# Designing a minibinder against a response regulator receiver protein

The target was a response regulator receiver protein from Pleurocapsales.

Target sequence: MMTKSSQSVRLLIVEDYPDNRELLMIMLQAIGYQPDWVSNGQEAIALLEEQQYDVILMDCQMPEMDGYEATRVIRQREKSQRHTIIIGLTAHVMKGDRQKCLDAGMDDYLSKPIDLDKLIKILDNWLQTLAE

Starting binder sequence: PPPRELTPGEIARVVDEIGARVEERFDPDYDPTEEEIRRVVDEEFDRFLAEYPEYRPEDEEARLYLKKVVFAVDLLHARQRARERRRRQ

Backbone model:
């Protein structure tokens, strides 16, 4: 049951550094997800014009267009018609980093290095809200 | 992909617990090589499953897959730490 639900879930990874992206792919595949990925915020925005995702894992620090800027653009384009769940991935866990994610329009965040148990919990929490 | 013997939560526990052990084997300021990570993962993986036989996968294919996941996670975490440290300098 959970495996079928996780296989039907549309996850997008937005991460410019190949090792970080591979890590997320390996972790998510190990627990039954089949995520797509892009390497920057502009690609994420373009892809969202063609496909819908349940959850985006958005690296906060990327060159040119960081995850905060990408999130703001996504929210501006979504307006009141849609709300894609966006979880920020950040190396910085200071109090200001939390607020920065929320101010950009992200729904939640995870600190790096990613703990697989925390990744499962945050996805379960947010995917449950989609079923409601 | 083949059926999993462990639940996602059990996989996460194995991966995260072994990861903590592997990280403790290295000086925080030292960037281990891929070979060093592989050796330490092999040791800690075997040790963990000896200590907690309830997490042993039931066949060799599942065991090798789990070890591959653990190794990949630990290698990539080590590379991530090295990258972050270089950025601070």
């Amino acid at each position: 049951m959970m495996t079928k639900s996780s296989q039907s879930v549309r996850l997008l990874i937005v991460e410019d550094y190949p090792d970080n992206r591979e890590l997320l792919m390996i972790m998510l595949q190990a627990i039954g997800y089949q995520p797509d990925w892009v390497s920057n915020g502009q690609e994420a925005i373009a892809l969202l014009e063609e496909q819908q995702y349940d959850v985006i894992l958005m690296d906060c620090q990327m060159p040119e267009m960081d995850g905060y800027e990408a999130t703001r653009v996504i929210r501006q384009r979504e307006k009141s018609q849609r709300h894609t769940i966006i979880i920020g991935l950040t190396a910085h866990v200071m109090k200001g980093d939390r607020q920065k994610c929320l101010d950009a329009g992200m729904d939640d965040y995870l600190s790096k290095p990613i703990d697989l148990d925390k990744l499962i919990k945050i996805l379960d929490n947010w995917l449950q809200t989609l079923a409601e | 992909p083949p059926p999993r013997e462990l639940t996602p939560g059990e996989i996460a526990r194995v991966v995260d617990e072994i990861g903590a052990r592997v990280e403790e084997r290295f000086d925080p300021d030292y960037d281990p090589t891929e070979e060093e990570i592989r050796r330490v993962v092999d040791e800690e993986f075997d040790r963990f499953l000896a200590e907690y036989p309830e997490y042993r996968p039931e066949d060799e294919e599942a065991r090798l897959y789990l070890k591959k996941v653990v190794f990949a996670v630990d290698l990539l975490h080590a590379r991530q730490r090295a990258r972050e440290r270089r950025r601070r300098q």

Computation, not experiment, underlay every structure and every effect on binding described here.

## 1. p.Ala12Met

Ala12, in the binder's helix 1, rested against target Leu116 and Asp117. Predicted binding under p.Ala12Met was greatly impaired, so the starting sequence remained the working design. The variant could not be placed reliably on the target, perhaps because methionine needed more room than the site offered.

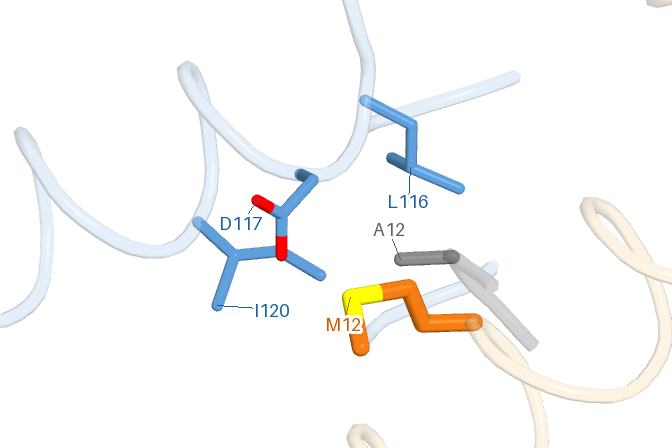
Binder p.Ala12Met, with the old side chain in gray, the new one in orange, and target Leu116, Asp117 and Ile120 in blue. These views use one predicted model apiece and draw its polar contacts as dashes; only those that persist from model to model count as bonds in the text.

## 2. p.Asp16Glu

Binder Asp16, also in helix 1, touched target Leu116 and hydrogen-bonded to the backbone of Leu116 and Asp117, but lay near the like charge of target Asp115. The computed change in binding for p.Asp16Glu was a decrease, and the swap was dropped. No dependable complex emerged. Glutamate kept the negative charge, and its extra length may have spoiled the hydrogen bonds.

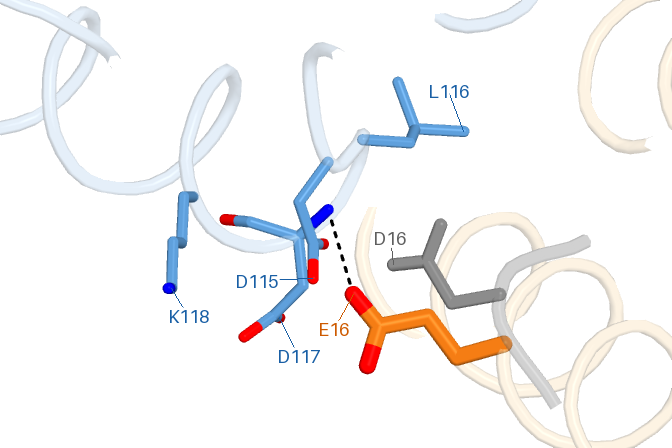
Binder p.Asp16Glu beside target Asp115, Leu116, Asp117 and Lys118.

## 3. p.Asp16Pro

This swap replaced the same backbone-binding aspartate with proline. Modelled binding worsened, and Asp16 stayed. The new contacts were uncertain. Proline removed the charge, but it tends to distort helices and may have done so here.

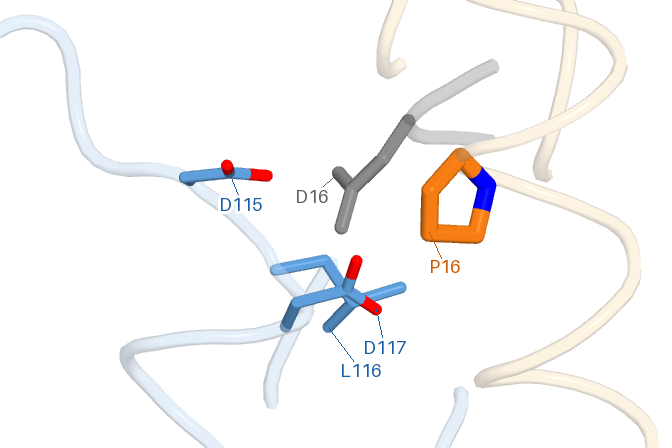
Binder p.Asp16Pro beside target Asp115, Leu116 and Asp117.

## 4. p.Ala12Lys

Lysine replaced the binder alanine lying against target Leu116 and Asp117. With it present, the binder's hold was expected to loosen greatly, and the swap was discarded. No trustworthy bound arrangement was found. Lysine can pair with aspartate, but its bulk probably outweighed any attraction to Asp117.

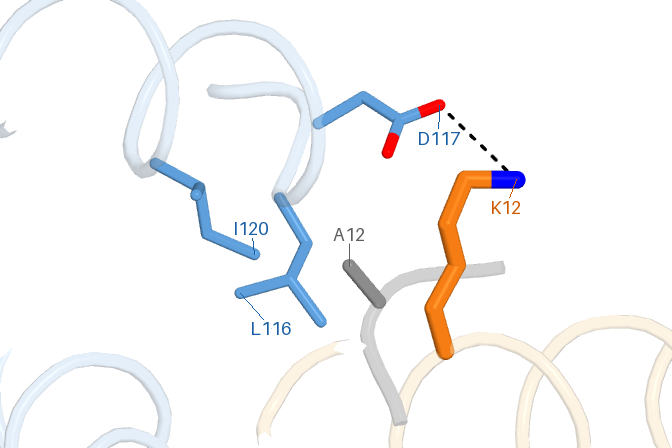
Binder p.Ala12Lys near target Leu116, Asp117 and Ile120.

## 5. p.Ala12Ile

This design put a branched hydrophobic residue where binder Ala12 met target Leu116 and Asp117. Predicted binding was severely impaired, and alanine stayed. The binder's placement was unresolved, suggesting that a chemical match to leucine could not make up for added size.

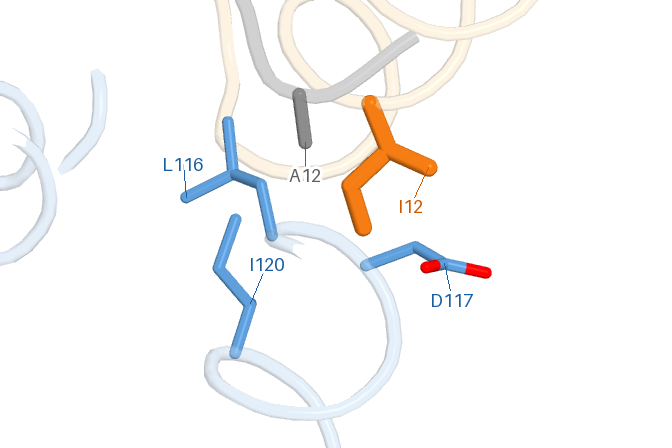
Binder p.Ala12Ile near target Leu116, Asp117 and Ile120.

## 6. p.Asp16Asn, p.Ile18Val, p.Lys68Phe and p.Leu76Met

Binder Asp16 bonded to the target backbone near Asp115, while binder Leu76, in helix 3, lay against target Asp19, Glu22 and Leu23. Binder Ile18 in helix 1 and Lys68 in helix 3 had no lasting target contact. The computed change in binding for the four swaps was a large increase, and this became the working design.

Asn16 gave up the old contacts and hydrogen-bonded to target Asp115. Met76 kept leucine's partners, and Val18 and Phe68 made no consistent contact. Trading a repulsion for a hydrogen bond plausibly helped, as might methionine's flexibility, but no swap could be credited alone.

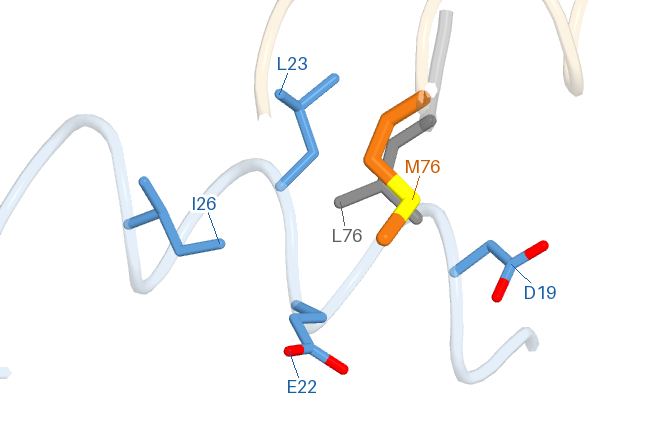
Binder p.Leu76Met among target Asp19, Glu22, Leu23 and Ile26.

## 7. p.Val15Ile

Binder Val15, in helix 1, nestled against target Leu116. Modelled binding with p.Val15Ile worsened sharply, so valine was kept. Ile15 only grazed Leu116, and binder His77 lost its hydrogen bond to the backbone of target Ile114. One extra carbon may have shifted the binder enough to disturb another helix.

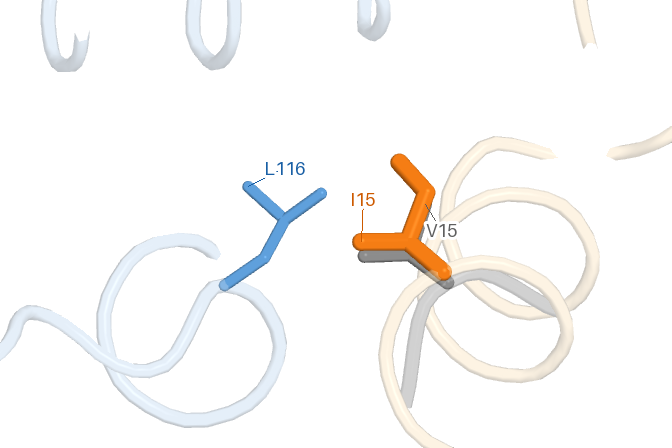
Binder p.Val15Ile next to target Leu116.

## 8. p.Tyr65His, p.His77Asp, p.Arg79His and p.Gln80Asn

All four swaps lay in helix 3. Binder His77 leaned on target Pro113 and hydrogen-bonded to the Ile114 backbone. The other contacts were faint: Tyr65 with target Gln29 and Ala30, Arg79 with target Asp19, and Gln80 with target Asn20 and Pro113. With these swaps present, the hold was predicted to loosen greatly, and none was kept.

The complex could not be modelled with confidence. Replacing the ring at position 77 with a short acid was a likely cause, though it was not tested alone.

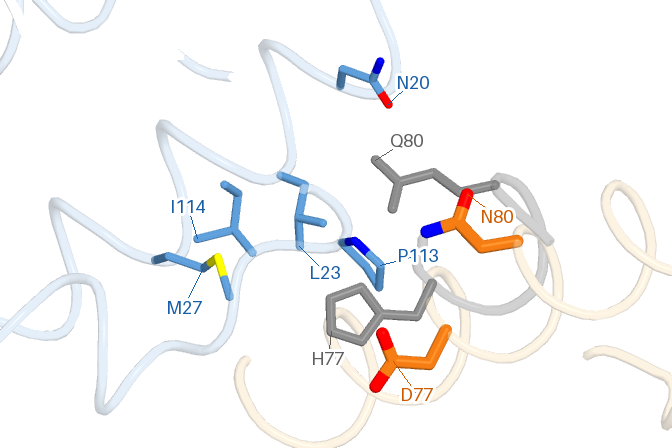
Binder p.His77Asp and p.Gln80Asn with target Asn20, Leu23, Met27, Pro113 and Ile114.

## 9. p.His77Tyr

Here tyrosine replaced binder His77, the partner of target Pro113 and Ile114. Predicted binding was improved, and the swap joined the working design. Tyr77 kept the Pro113 contact and the backbone hydrogen bond while also reaching target Leu23 and Met27. The larger ring seemed to fill this hydrophobic patch more fully.

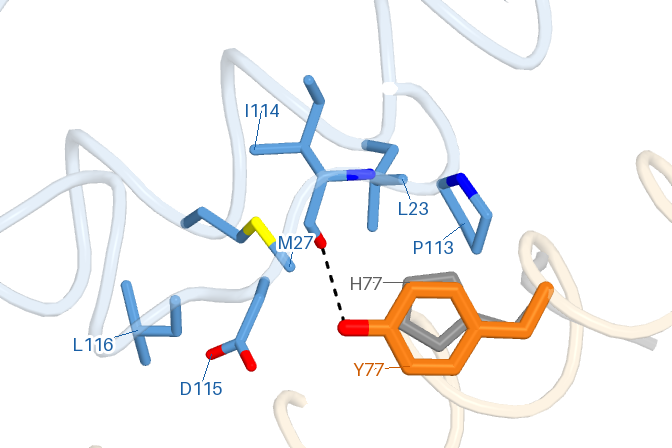
Binder p.His77Tyr with target Leu23, Met27 and Pro113 through Leu116.

## 10. p.Ala12Glu

Binder Ala12 still sat against target Leu116 and Asp117. The computed change in binding for p.Ala12Glu was a large decrease, and the working design stood. No reliable contacts could be assigned. Crowding was again the likely problem, possibly compounded by repulsion from Asp117.

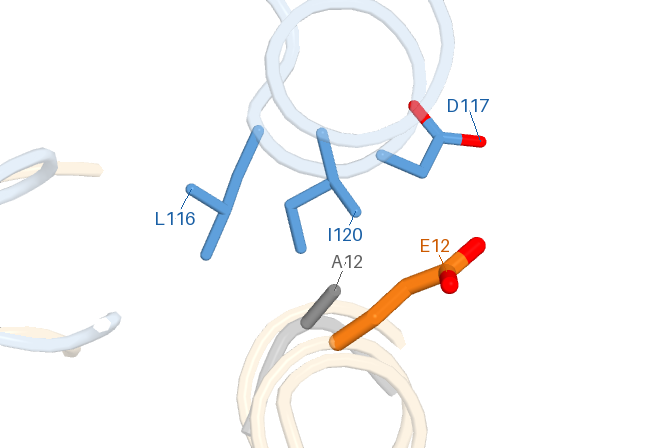
Binder p.Ala12Glu near target Leu116, Asp117 and Ile120.

## 11. p.Ala12Trp

This swap presented an aromatic ring to target Leu116 and Asp117 in place of alanine's methyl group. Modelled binding worsened greatly, and tryptophan was rejected. The binder found no well-defined position, consistent with too little space for the ring.

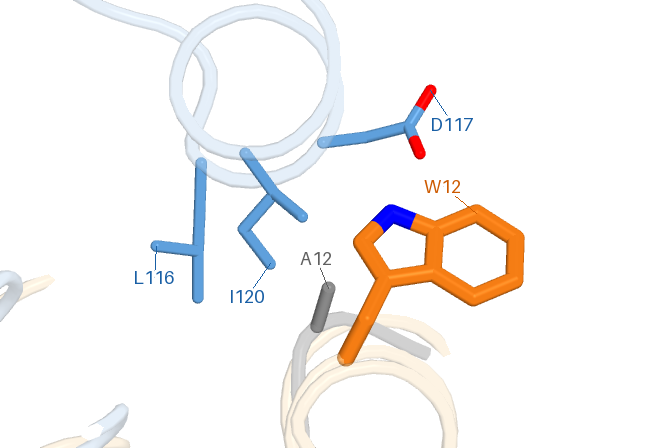
Binder p.Ala12Trp near target Leu116, Asp117 and Ile120.

## 12. p.Gln80Leu

Binder Gln80, in helix 3, only brushed target Asn20 and Pro113. With p.Gln80Leu present, the hold was expected to tighten, and the swap was carried forward. Leu80 settled against target Tyr17, Asp19 and Asn20, and binder Met76 regained contact with target Glu22. Leucine probably suited the tyrosine ring and the carbon portions of its polar neighbours.

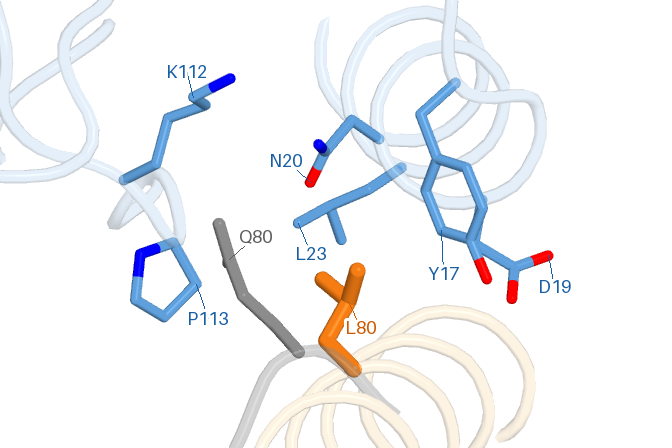
Binder p.Gln80Leu with target Tyr17, Asp19, Asn20, Leu23, Lys112 and Pro113.

## 13. p.Arg79Asn

Binder Arg79, in helix 3, lay along target Asp19. Predicted binding under p.Arg79Asn was impaired, and arginine stayed. Asn79 scarcely reached Asp19, and binder Ile11 lost contact with target Ala30. Arginine's length and positive charge likely both suited this acidic spot.

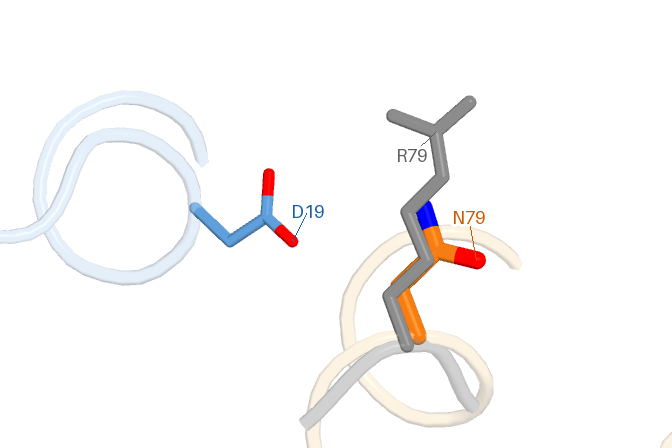
Binder p.Arg79Asn next to target Asp19.

## 14. p.Ala12Ser, p.Glu23Leu, p.Leu80Glu and p.Arg83Glu

In binder helix 1, Ala12 touched target Leu116 and Asp117, and Glu23 had no regular partner. In helix 3, Leu80 met target Tyr17, Asp19 and Asn20, and Arg83 also met Tyr17. The computed change in binding for these swaps was a large decrease, and all were dropped.

Ser12 kept alanine's contacts and added a hydrogen bond to the Asp117 backbone, while binder Leu23 stayed unengaged. Glu80 moved to target Pro113, and Glu83 lost Tyr17. Binder Met76 left target Asp19 and Glu22, and binder Ile11 left target Ala30, although binder Tyr65 and Phe68 picked up target Ala30 and Ile26, respectively. The new acids may have been repelled by the target's acidic patch, but the effects could not be separated.

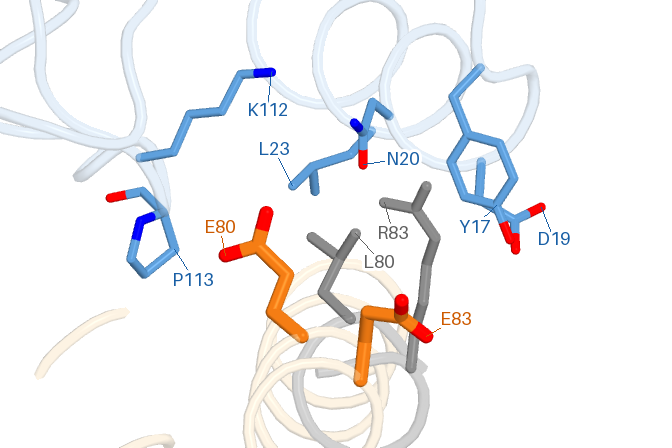
Binder p.Leu80Glu and p.Arg83Glu with target Tyr17, Asp19, Asn20, Leu23, Lys112 and Pro113.

## 15. p.Ile11Val

Binder Ile11, in helix 1, contacted target Ala30. Modelled binding with p.Ile11Val held about level, and the working design kept isoleucine. Val11 only skimmed target Ala30 and Leu116, suggesting that close contact here mattered little.

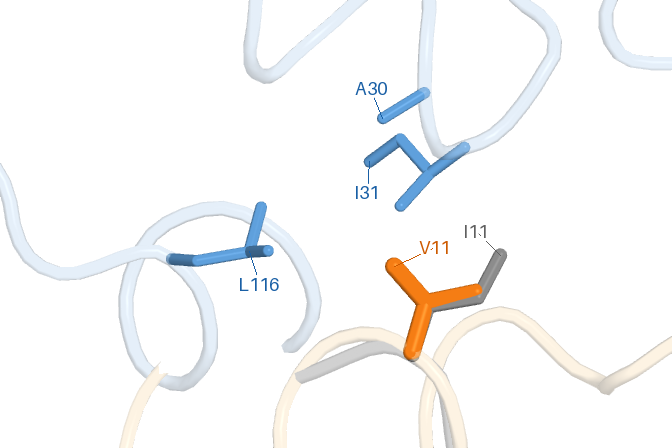
Binder p.Ile11Val near target Ala30, Ile31 and Leu116.

## 16. p.Met76Phe

Binder Met76 lay across target Asp19, Glu22 and Leu23. With p.Met76Phe present, the hold was predicted to loosen greatly, so methionine stayed.

Phe76 touched target Asn20 and Leu23. Binder Tyr65 gained target Ala30, and binder Phe68 and Val69 gained target Ile26. Meanwhile, binder Ile11 lost target Ala30, Val73 lost target Leu23, and Asn16 lost its hydrogen bond to target Asp115. Such scattered changes suggested that the rigid ring had shifted the whole binder.

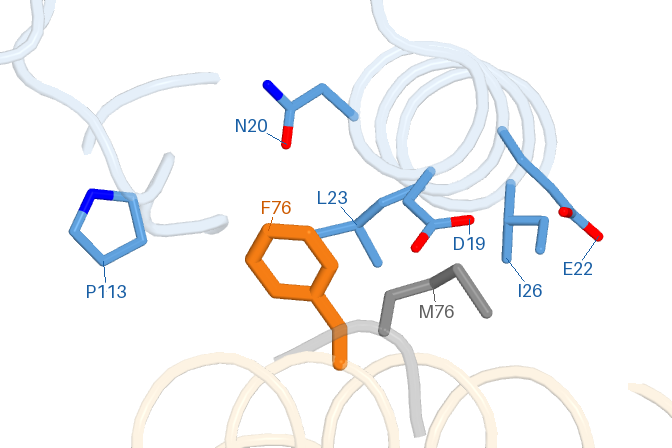
Binder p.Met76Phe among target Asp19, Asn20, Glu22, Leu23, Ile26 and Pro113.

## 17. p.Ala12Thr

Threonine, small and polar, replaced binder Ala12 against target Leu116 and Asp117. Predicted binding was greatly impaired, and the swap was set aside. Thr12 kept both contacts, but binder Asn16 lost its hydrogen bond to target Asp115. Even this modest branch may have nudged helix 1 out of place.

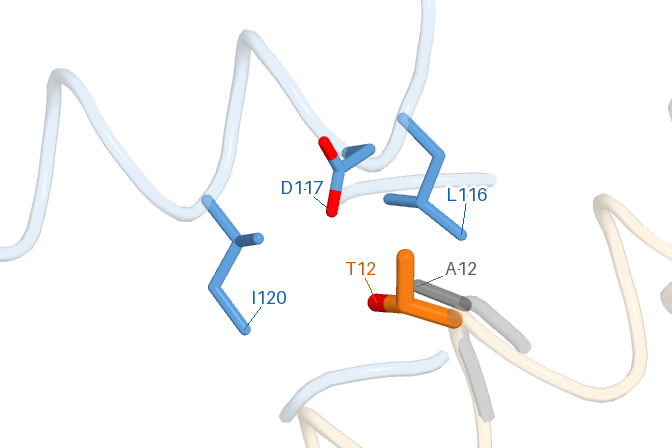
Binder p.Ala12Thr near target Leu116, Asp117 and Ile120.

## 18. p.Pro8Leu, p.Ala72Lys, p.Tyr77Phe and p.Arg83Glu

Binder Pro8, in helix 1, touched target Ile31 and Ile120. In helix 3, Ala72 met target Ile26, Arg83 met target Tyr17, and Tyr77 lay against target Leu23 and Pro113 while hydrogen-bonding to the Ile114 backbone. The computed change in binding for these swaps was a large decrease, leaving the working design unchanged.

No credible bound structure resulted. Crowding by Lys72 and the loss of tyrosine's hydroxyl were plausible causes, but neither was isolated.

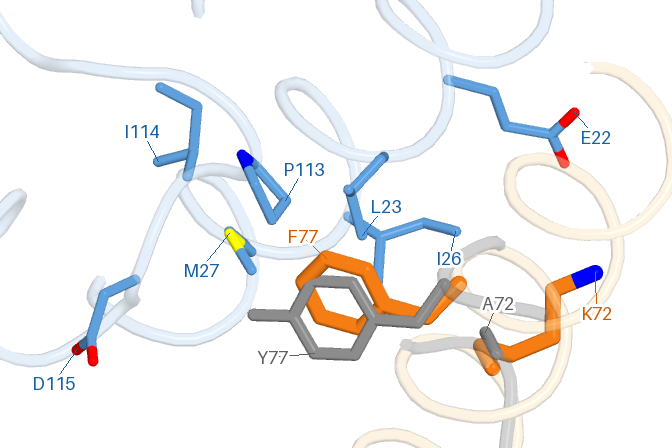
Binder p.Tyr77Phe and p.Ala72Lys with target Glu22, Leu23, Ile26, Met27 and Pro113 through Asp115.

## 19. p.Asn16Ala

Binder Asn16 hydrogen-bonded to target Asp115. Modelled binding with p.Asn16Ala held roughly steady, and asparagine was retained. Ala16 made no lasting target contact, so the hydrogen bond appeared dispensable. Its loss in designs 16 and 17 was therefore more likely a sign of displacement than the cause of those outcomes.

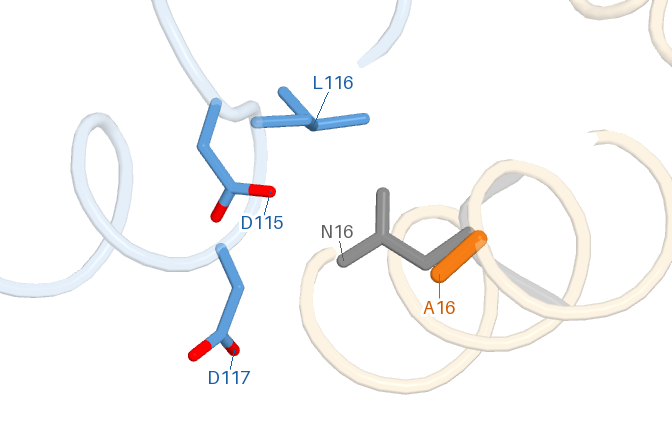
Binder p.Asn16Ala beside target Asp115, Leu116 and Asp117.

## The final design

Design 12 was the best overall, carrying p.Asp16Asn, p.Ile18Val, p.Lys68Phe, p.Leu76Met, p.His77Tyr and p.Gln80Leu. Its predicted binding was far better than that of the start, and its interface was modelled with confidence.

Final binder sequence: PPPRELTPGEIARVVNEVGARVEERFDPDYDPTEEEIRRVVDEEFDRFLAEYPEYRPEDEEARLYLKFVVFAVDLMYARLRARERRRRQ

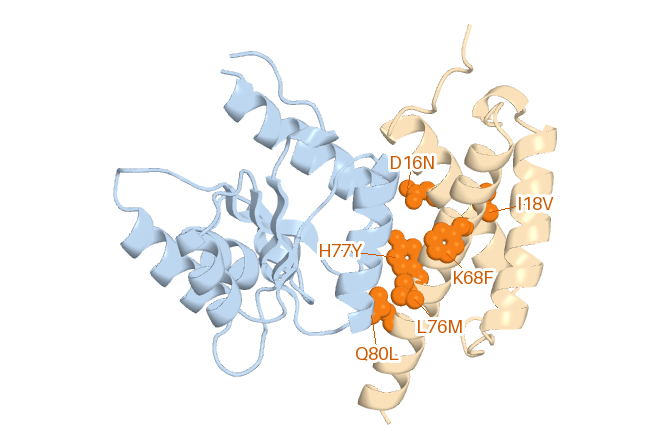
The final complex, with the target in pale blue, the binder in pale orange and the side chains that differ from the start as orange spheres.

## What the predictions favored

On binder helix 1, the predictions favored a close fit around target Leu116, with alanine at position 12 and valine at 15. Every enlargement tried alone at either position was very costly. Position 16 accepted neutral asparagine or alanine, whereas glutamate and proline fared worse than aspartate. Position 11 tolerated isoleucine or valine.

On binder helix 3, they favored tyrosine at 77, joining hydrophobic contact to a hydrogen bond with the target Ile114 backbone, along with leucine at 80 and a long, positive arginine at 79. Position 76 suited flexible methionine far better than phenylalanine. Binder Pro8, Val69, Ala72, Val73 and Arg83 completed the interface, though none was tested alone.

The predictions argued against added bulk at binder positions 12, 15 and 76. Less certainly, since the swaps came in groups, they also argued against acids at 77, 80 and 83, on the helix facing target Asp19 and Glu22.